# Mutating a minibinder against an Acetoanaerobium DUF192 protein

The starting design was a 90-residue minibinder modelled against a DUF192 domain-containing protein from Acetoanaerobium. All structures and binding effects described here were computed, not measured.

Target sequence: MKLQNSKGKIIIDDLEIYDTFLKRLKGLMFKNEIPNSYAVLITPCSSIHTFFMKFEIGVIYLDKDNTVVKFTSSMKPFRLGPFVKQASKVIEYDSKKTTIELKKGDKLYLI

Starting binder: NNDEDKEYNLAELEAAPELSPHAKRVLRKVRRVLRRQIRAMERHGDSPEVRRILRHYRGILARIRALLARAGVPDGDDDEDEDDAGAIIQ

Co-folded model of the target and the binder:
């Protein structure tokens, strides 16, 4: 799948859906790296941590309508993230390999 | 000013002489969610992958419990409040 913004720009070329119990719990934990323009969408999800992560991630928190409710452009390993009450999905990508600019209220599309 | 958006470095909390009230609330919520996720993993099935994830989650839970105990927060049973814990992932 791909992630598109409201202006029609593809911001992630390879979006993988993590919706099974073990995939959601494992996330990107223990991976040495992921490619540029690659992300995982974790659903359901409203909070994350980065324990045992090996790289910095960007984190996009989405509500059920794929509207951005919080955007963290870089989160270091070994952190506890916030609980984002409105979030039902979270997208994670490598913040050093992929640059994304978003703000609260932006609408995103999975295509 | 908006503590709800704050992310915490667990190692920095462990090194700090005390925890803020907001940090305590976040840690209690994370403790509750981790306990539920660990119980769910224990019921999911036994496999090398499940055991690896469980080991790491139990490690994180033990660190949070130690922080809360140091701060005088009881290691109480959180099971009665199931309402507001979202999924926590890495």
């Amino acid at each position: 799948m791909k992630l598109q913004n409201s202006k029609g720009k593809i911001i992630i070329d390879d979006l993988e859906i993590y919706d099974t119990f073990l995939k959601r719990l494992k996330g990107l934990m223990f991976k040495n790296e992921i490619p540029n323009s690659y992300a995982v969408l974790i659903t359901p999800c409203s909070s994350i941590h980065t324990f045992f992560m090996k790289f910095e991630i960007g984190v996009i928190y989405l509500d059920k309508d794929n509207t951005v409710v919080k955007f963290t452009s870089s989160m270091k390993p070994f952190r506890l993230g916030p609980f984002v009450k409105q979030a039902s999905k979270v997208i994670e990508y490598d913040s050093k390999k992929t640059t994304i600019e978003l703000k609260k209220g932006d609408k995103l599309y999975l295509i | 000013n908006n503590d709800e958006d704050k992310e915490y470095n667990l190692a920095e909390l462990e090194a700090a002489p005390e925890l803020s009230p907001h940090a305590k609330r976040v840690l209690r919520k994370v403790r509750r969610v981790l306990r539920r996720q660990i119980r769910a993993m224990e019921r999911h099935g036994d496999s090398p992958e499940v055991r690896r994830i469980l080991r790491h989650y139990r490690g994180i839970l033990a660190r949070i419990r130690a922080l809360l105990a140091r701060a005088g927060v009881p290691d109480g049973d959180d099971d009665e409040d199931e309402d507001d814990a979202g999924a926590i992932i890495q």

Helices 2 and 3 of the binder covered a hydrophobic surface formed by target F21, L22, L25, F30, F51, F52 and F83, where binder Y57 also hydrogen-bonded to the backbone of target L25. Binder D5 and E49 formed salt bridges with target K70 and K26, respectively. In the binder's N-terminal loop, Y8 made a backbone hydrogen bond with target L80, and in its C-terminal tail, I89 rested on target I48.

Each mutant was compared with its parent, the best design up to that point.

## E4F/I53Y

Binder E4, in the N-terminal loop, grazed target P82, while I53 in helix 3 lay loosely against target L22, L25 and K26. With E4F/I53Y, predicted binding was about the same, and the parent was kept.

F4 packed against target F83 and bonded to its backbone, and Y53 reached target L22, K26, M29 and F30. The loss of binder E49's salt bridge may have offset these gains.

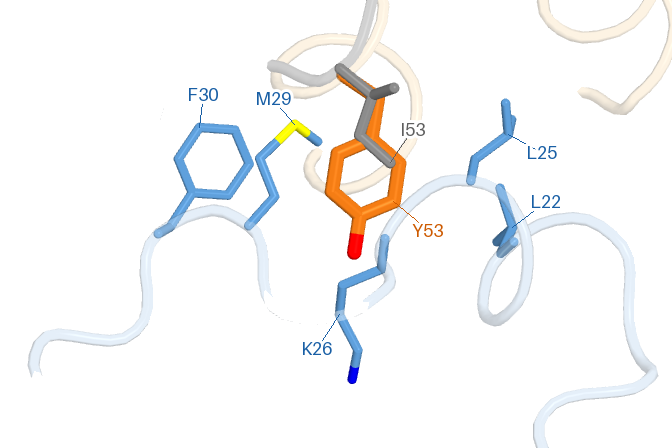
I53Y beside target L22, K26, M29 and F30, with the old side chain gray, the new one orange and target residues blue. Dashes in these pictures mark polar contacts in a single prediction; only those that persist from model to model count as bonds in the text.

## D5L/E49L

Leucines replaced binder D5 in the loop and E49 in helix 3, the partners of target K70 and K26. The pair was expected to weaken the complex and was dropped.

The mutant could not be placed reliably. Leucine cannot pair with a lysine's charge, so losing either salt bridge, or both, was a plausible cause.

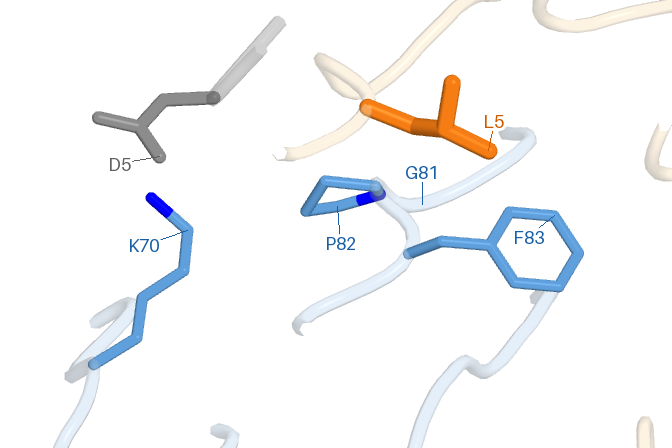
D5L, laid onto the parent's pose, near target K70, P82 and F83.

## E4M/H56N

Binder E4 made only glancing contact with target P82, and H56 in helix 3 lay against target F30 and F52. Predicted affinity improved with E4M/H56N, which became the parent.

M4 gained packing and a backbone hydrogen bond with target F83, while N56 kept both aromatic neighbours. F4 had made the same contacts in a mutant that gained nothing, so they did not by themselves explain the result.

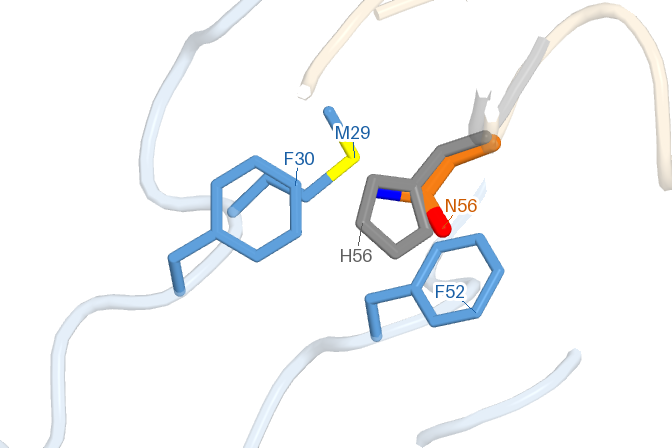
H56N beside target M29, F30 and F52.

## N9K/L27F

Binder loop residue N9 rested on target R79, and L27 in helix 2 just reached target L80. In the N9K/L27F mutant, the modelled interaction was about as strong as before, so the parent stayed.

K9 only brushed target F78, and F27 found no lasting partner. Neither seemed placed to add much.

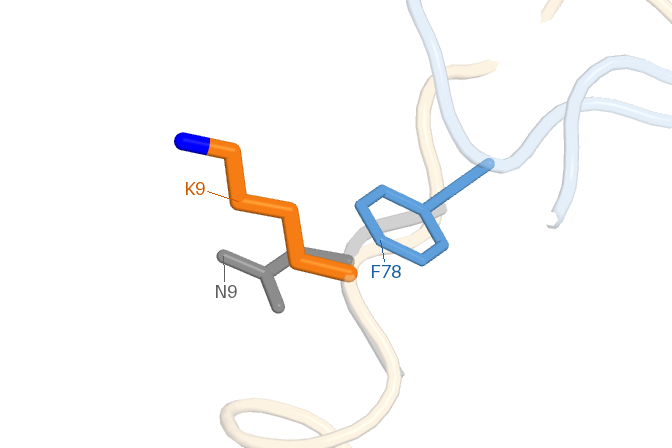
N9K near target F78, with the parent laid onto the mutant's pose.

## I53V/I89K

Binder I53 packed against target K26, and I89 in the tail now lay on target H49 and F83. With I53V/I89K, binding was predicted to suffer, and the mutant was set aside.

No dependable pose emerged. A lysine charge may have been hard to accommodate near the tail, though this pair alone could not separate the two mutations.

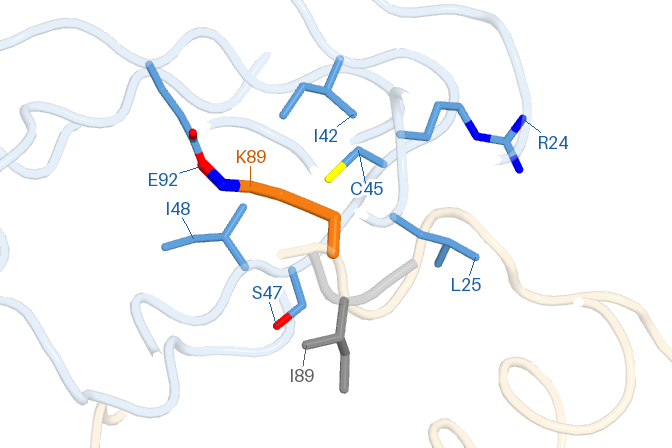
I89K near target R24, I42, C45 and E92.

## Y8P/Y57W

Binder Y8 bonded backbone to backbone with target L80. Y57, in helix 3, packed against target L25 and M29 and hydrogen-bonded to target H49 and the L25 backbone. Y8P/Y57W was expected to weaken the complex greatly and was discarded.

The binding geometry was uncertain. Proline lacks a backbone NH, and tryptophan is bulkier than tyrosine and lacks its hydroxyl, so either could have broken hydrogen bonds.

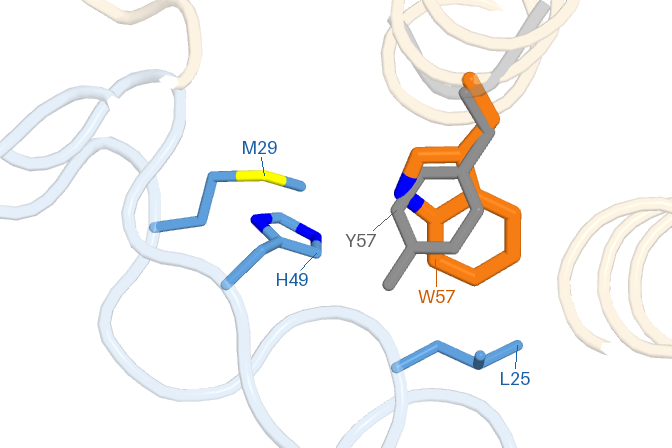
Y57W, laid onto the parent's pose, beside target L25, M29 and H49.

## Q90N

The binder's last residue, Q90, touched target G27, I42 and I48 and hydrogen-bonded to target H49 and E92. Shortening it to asparagine brought no real departure in predicted affinity, and Q90 was retained.

N90 still bonded to target E92 and reached the backbones of target L28 and H49, which perhaps made up for the lost packing.

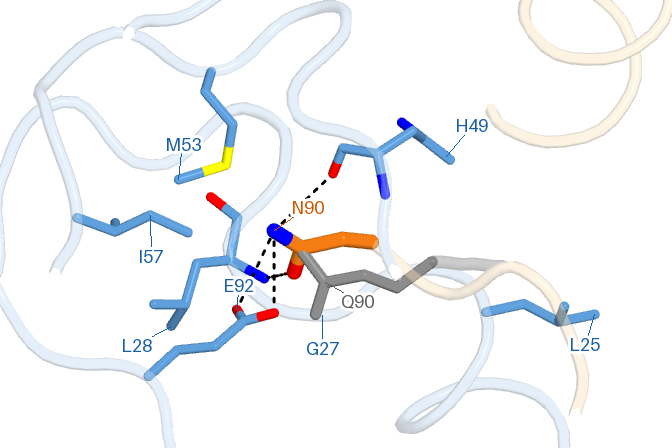
Q90N among target G27, L28, H49 and E92.

## I53V/I89Q

Binder I53, against target K26, again became valine, while I89, on target H49 and F83, became glutamine. In this mutant the predicted interaction was greatly strengthened, and both mutations were carried forward.

V53 fitted against target L22, L25, K26 and F30. Q89 packed against target R24, I42 and C45, hydrogen-bonded to the target L25 backbone, and paired its main chain with target S47 and H49. Only position 89 distinguished this mutant from I53V/I89K, suggesting that the site suited a neutral amide far better than a positive charge. Valine's own contribution remained unknown.

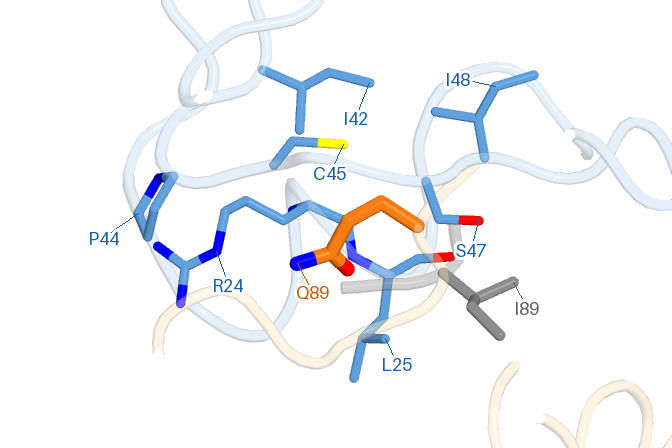
I89Q among target R24, L25, I42, C45 and S47.

## R52K/Q89N

Binder R52, in helix 3, leaned on target F30, and Q89 sat among target R24, I42 and C45. With R52K/Q89N, computed binding was weaker, so the parent stood.

Both new residues kept that packing, but N89 lacked the bond to the target L25 backbone, and binder E7 lost a salt bridge with target R79. The shorter amide may have lacked reach, although R52K could have contributed.

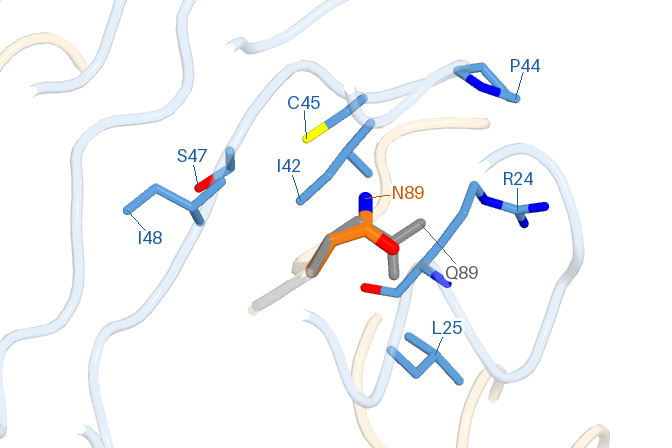
Q89N among target R24, L25, I42 and C45.

## I88L

In the binder's tail, I88 contacted target I48, H49 and F83. Its replacement by leucine was expected to strengthen the complex and was adopted.

L88 stayed on target H49 and F83 and gained a backbone bond with target S47, while binder G86 gained one with target S46. Moving the side-chain branch away from the main chain probably eased this strand-like pairing, outweighing the loss of binder Q89's bond to target L25.

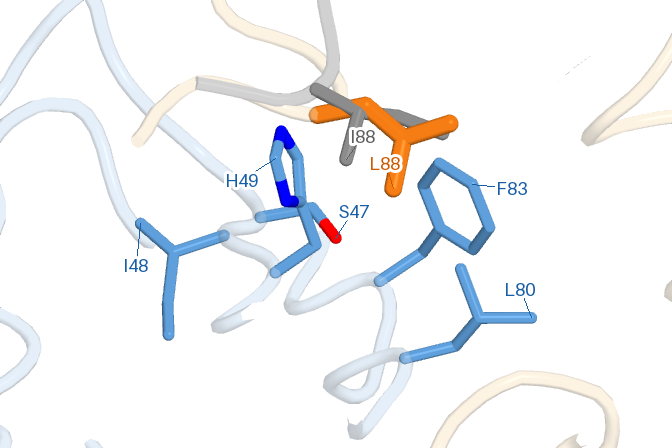
I88L beside target S47, I48, H49 and F83.

## M4E/E7I/N9D

In the binder's N-terminal loop, M4 engaged target F83, E7 lay on target M75 and salt-bridged to target R79, and N9 touched the same arginine. Predicted affinity rose with M4E/E7I/N9D, making it the parent.

I7 kept the packing on target M75 and R79, while D9 took over the salt bridge. The restored E4 merely grazed target P82. Giving packing and charge pairing to separate residues may have helped, but no mutation was tested alone.

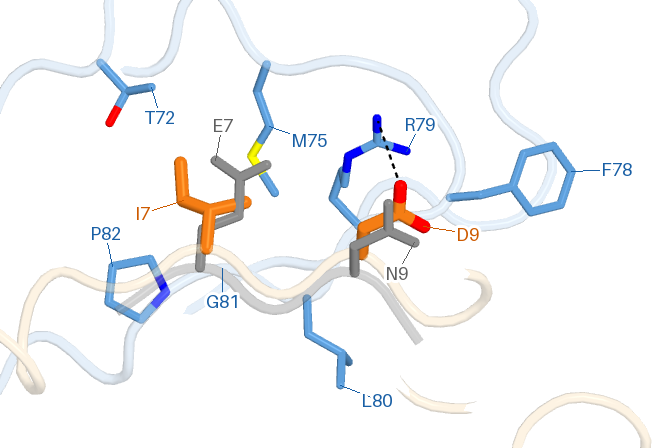
E7I and N9D near target M75, F78 and R79.

## A40G

Binder A40, in helix 2, rested on target F21. In the A40G mutant, predicted binding was essentially preserved, and alanine was kept.

Glycine hardly reached the ring, suggesting that the methyl contact had contributed little.

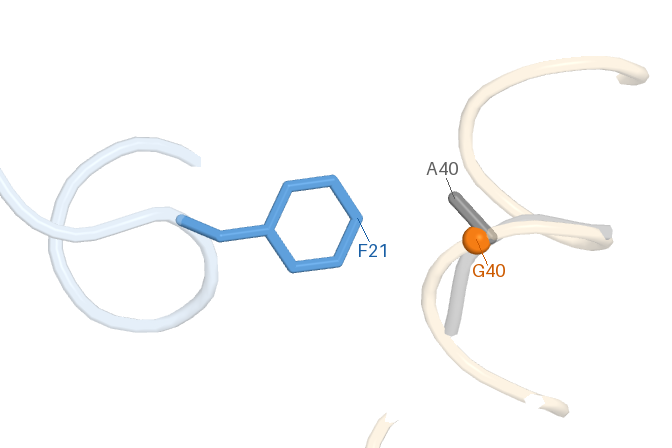
A40G beside target F21.

## M41L

Binder M41, also in helix 2, covered target F21 and L25. With leucine there, modelled binding was much the same, and the parent remained.

L41 covered the same pair, so this patch apparently accepted either hydrophobic shape.

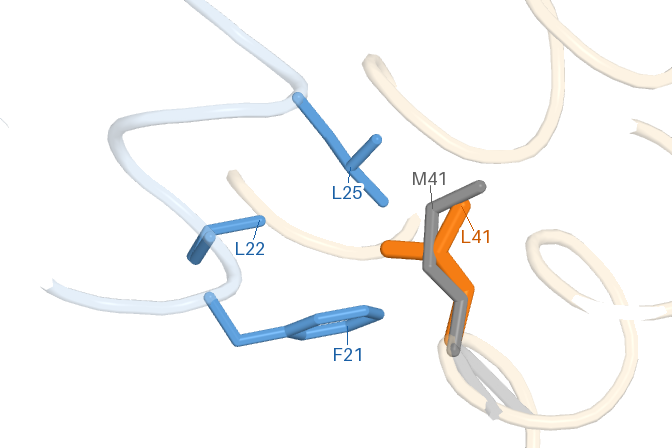
M41L beside target F21, L22 and L25.

## Y57H/Q89I

Binder Y57 hydrogen-bonded to target L25 and H49, and Q89 now did so to target R24. Y57H/Q89I was expected to weaken the complex and was not kept.

H57 scarcely reached target L25, M29 and H49. I89 retained the packing and backbone pairing but lost the bond to target R24. Lost polar contacts at either site could have explained the decline.

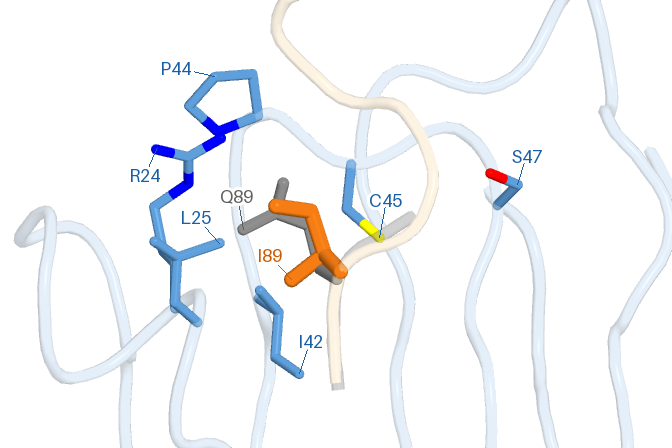
Q89I among target R24, I42, C45 and S47.

## N56Y/A87H

Binder N56 lay against target M29 and F52, and A87 in the tail against target F83. Predicted affinity fell steeply with N56Y/A87H, which was rejected.

Y56 added contact with target F30, and H87 moved to target C45. Binder G86 and L88 lost their backbone bonds to target S46 and S47, so added bulk at one or both positions may have displaced the tail.

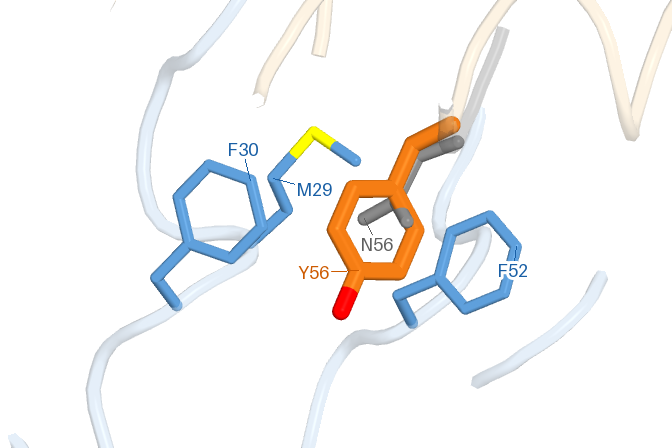
N56Y beside target M29, F30 and F52.

## Y57R

Arginine replaced binder Y57, which combined packing on target L25 and M29 with hydrogen bonds to target L25 and H49. In this mutant the predicted interaction was weakened, and tyrosine stayed.

R57 bonded to the same partners but left target M29, and binder I60 lost contact with target F52. The ring's fit therefore seemed to matter beyond hydrogen bonding.

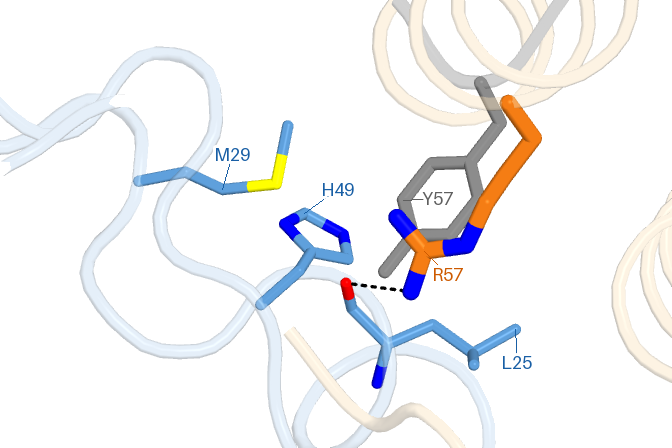
Y57R beside target L25, M29 and H49.

## Y8E/A87K

Binder Y8 paired with the backbone of target L80, and A87 touched target F83. With Y8E/A87K, binding was predicted to be severely compromised, and neither mutation was retained.

No reliable pose was available to explain this. Both mutants that enlarged position 87 fared very poorly, hinting at limited room, but each carried a second mutation.

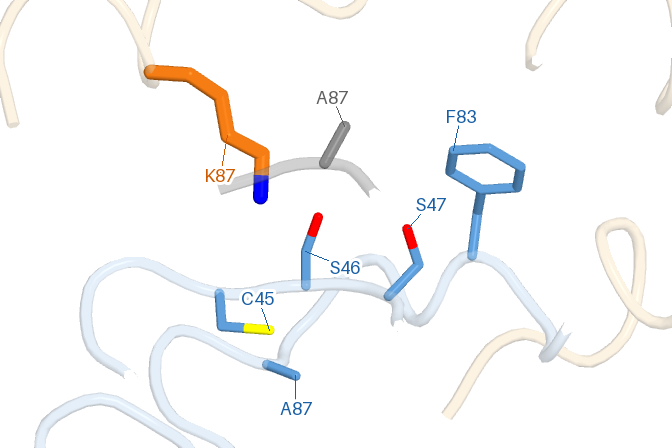
A87K, laid onto the parent's pose, near target C45, S46, S47 and F83.

## L34F/Y57R/G86A

Binder L34 in helix 2 had no stable target contact, Y57 engaged target L25, M29 and H49, and G86 paired with target S46. L34F/Y57R/G86A was expected to leave the complex about as stable, so the parent was kept.

F34 reached target H49 and F51, R57 held tyrosine's hydrogen-bond partners, and A86 added packing on target P44 and C45. Since Y57R alone had been unfavorable, one or both of its companions probably compensated.

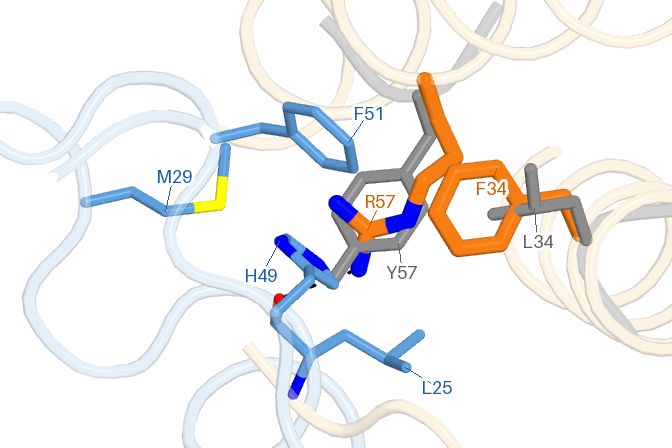
Y57R and L34F near target L25, M29, H49 and F51.

## Y57R/Q89L

Binder Y57, on target L25 and M29, was changed together with Q89, which hydrogen-bonded to target R24, S47 and H49. Predicted affinity declined sharply with Y57R/Q89L, and the parent stood.

R57 again lost target M29. L89 packed against target R24 and L25, leaving I42 and C45, and of its hydrogen bonds kept only that to target S47. The drop exceeded that of Y57R alone, suggesting that leucine fitted the glutamine site poorly.

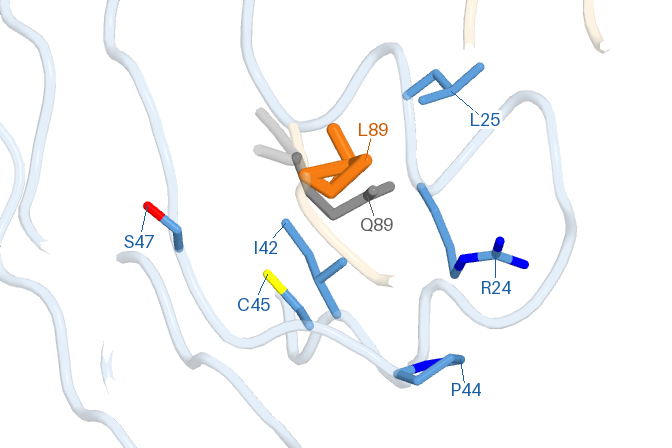
Q89L near target R24, L25, I42, C45 and S47.

## The final design and what the target wants

The best design came from the M4E/E7I/N9D step. It differed from the start by E7I/N9D/I53V/H56N/I88L/I89Q and was predicted to bind far better.

Final binder: NNDEDKIYDLAELEAAPELSPHAKRVLRKVRRVLRRQIRAMERHGDSPEVRRVLRNYRGILARIRALLARAGVPDGDDDEDEDDAGALQQ

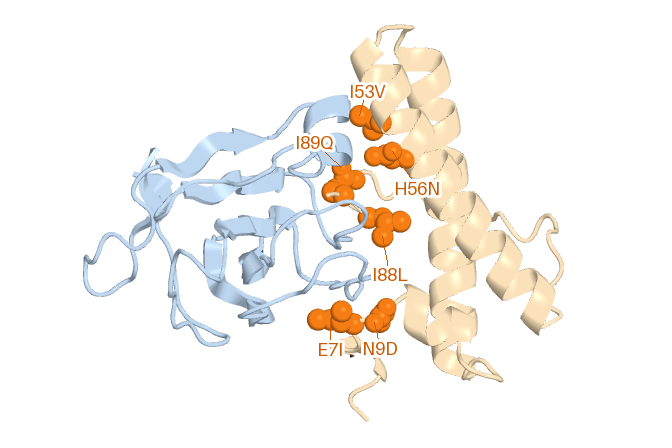
The final complex, with the target pale blue, the binder pale orange and side chains that differ from the start as orange spheres.

The predictions favored a binder tail whose backbone paired with target S46, S47 and H49. Leucine at binder position 88 supported this arrangement. At 89, glutamine was preferred, offering both packing and a neutral hydrogen-bonding group near target R24, I42 and C45.

On the binder's helices, they favored tyrosine at 57, against target L25, M29 and H49, with hydrophobic residues such as M41, V53 and I60 covering the surrounding nonpolar surface. Asparagine served at 56, and positions 40 and 41, like 90 in the tail, tolerated conservative changes. The favored N-terminal loop put a hydrophobic residue at 7 on target M75 and an acid at 9 beside target R79, while binder D5 and E49 paired with target K70 and K26.

The predictions argued against replacing binder Y57. On the less direct evidence of combined mutations, they also disfavored replacing Q89 or Y8, enlarging 56 and 87 together, and removing both acids at 5 and 49. Extra packing was no guarantee of better predicted binding, especially when the tail's backbone pairing was lost.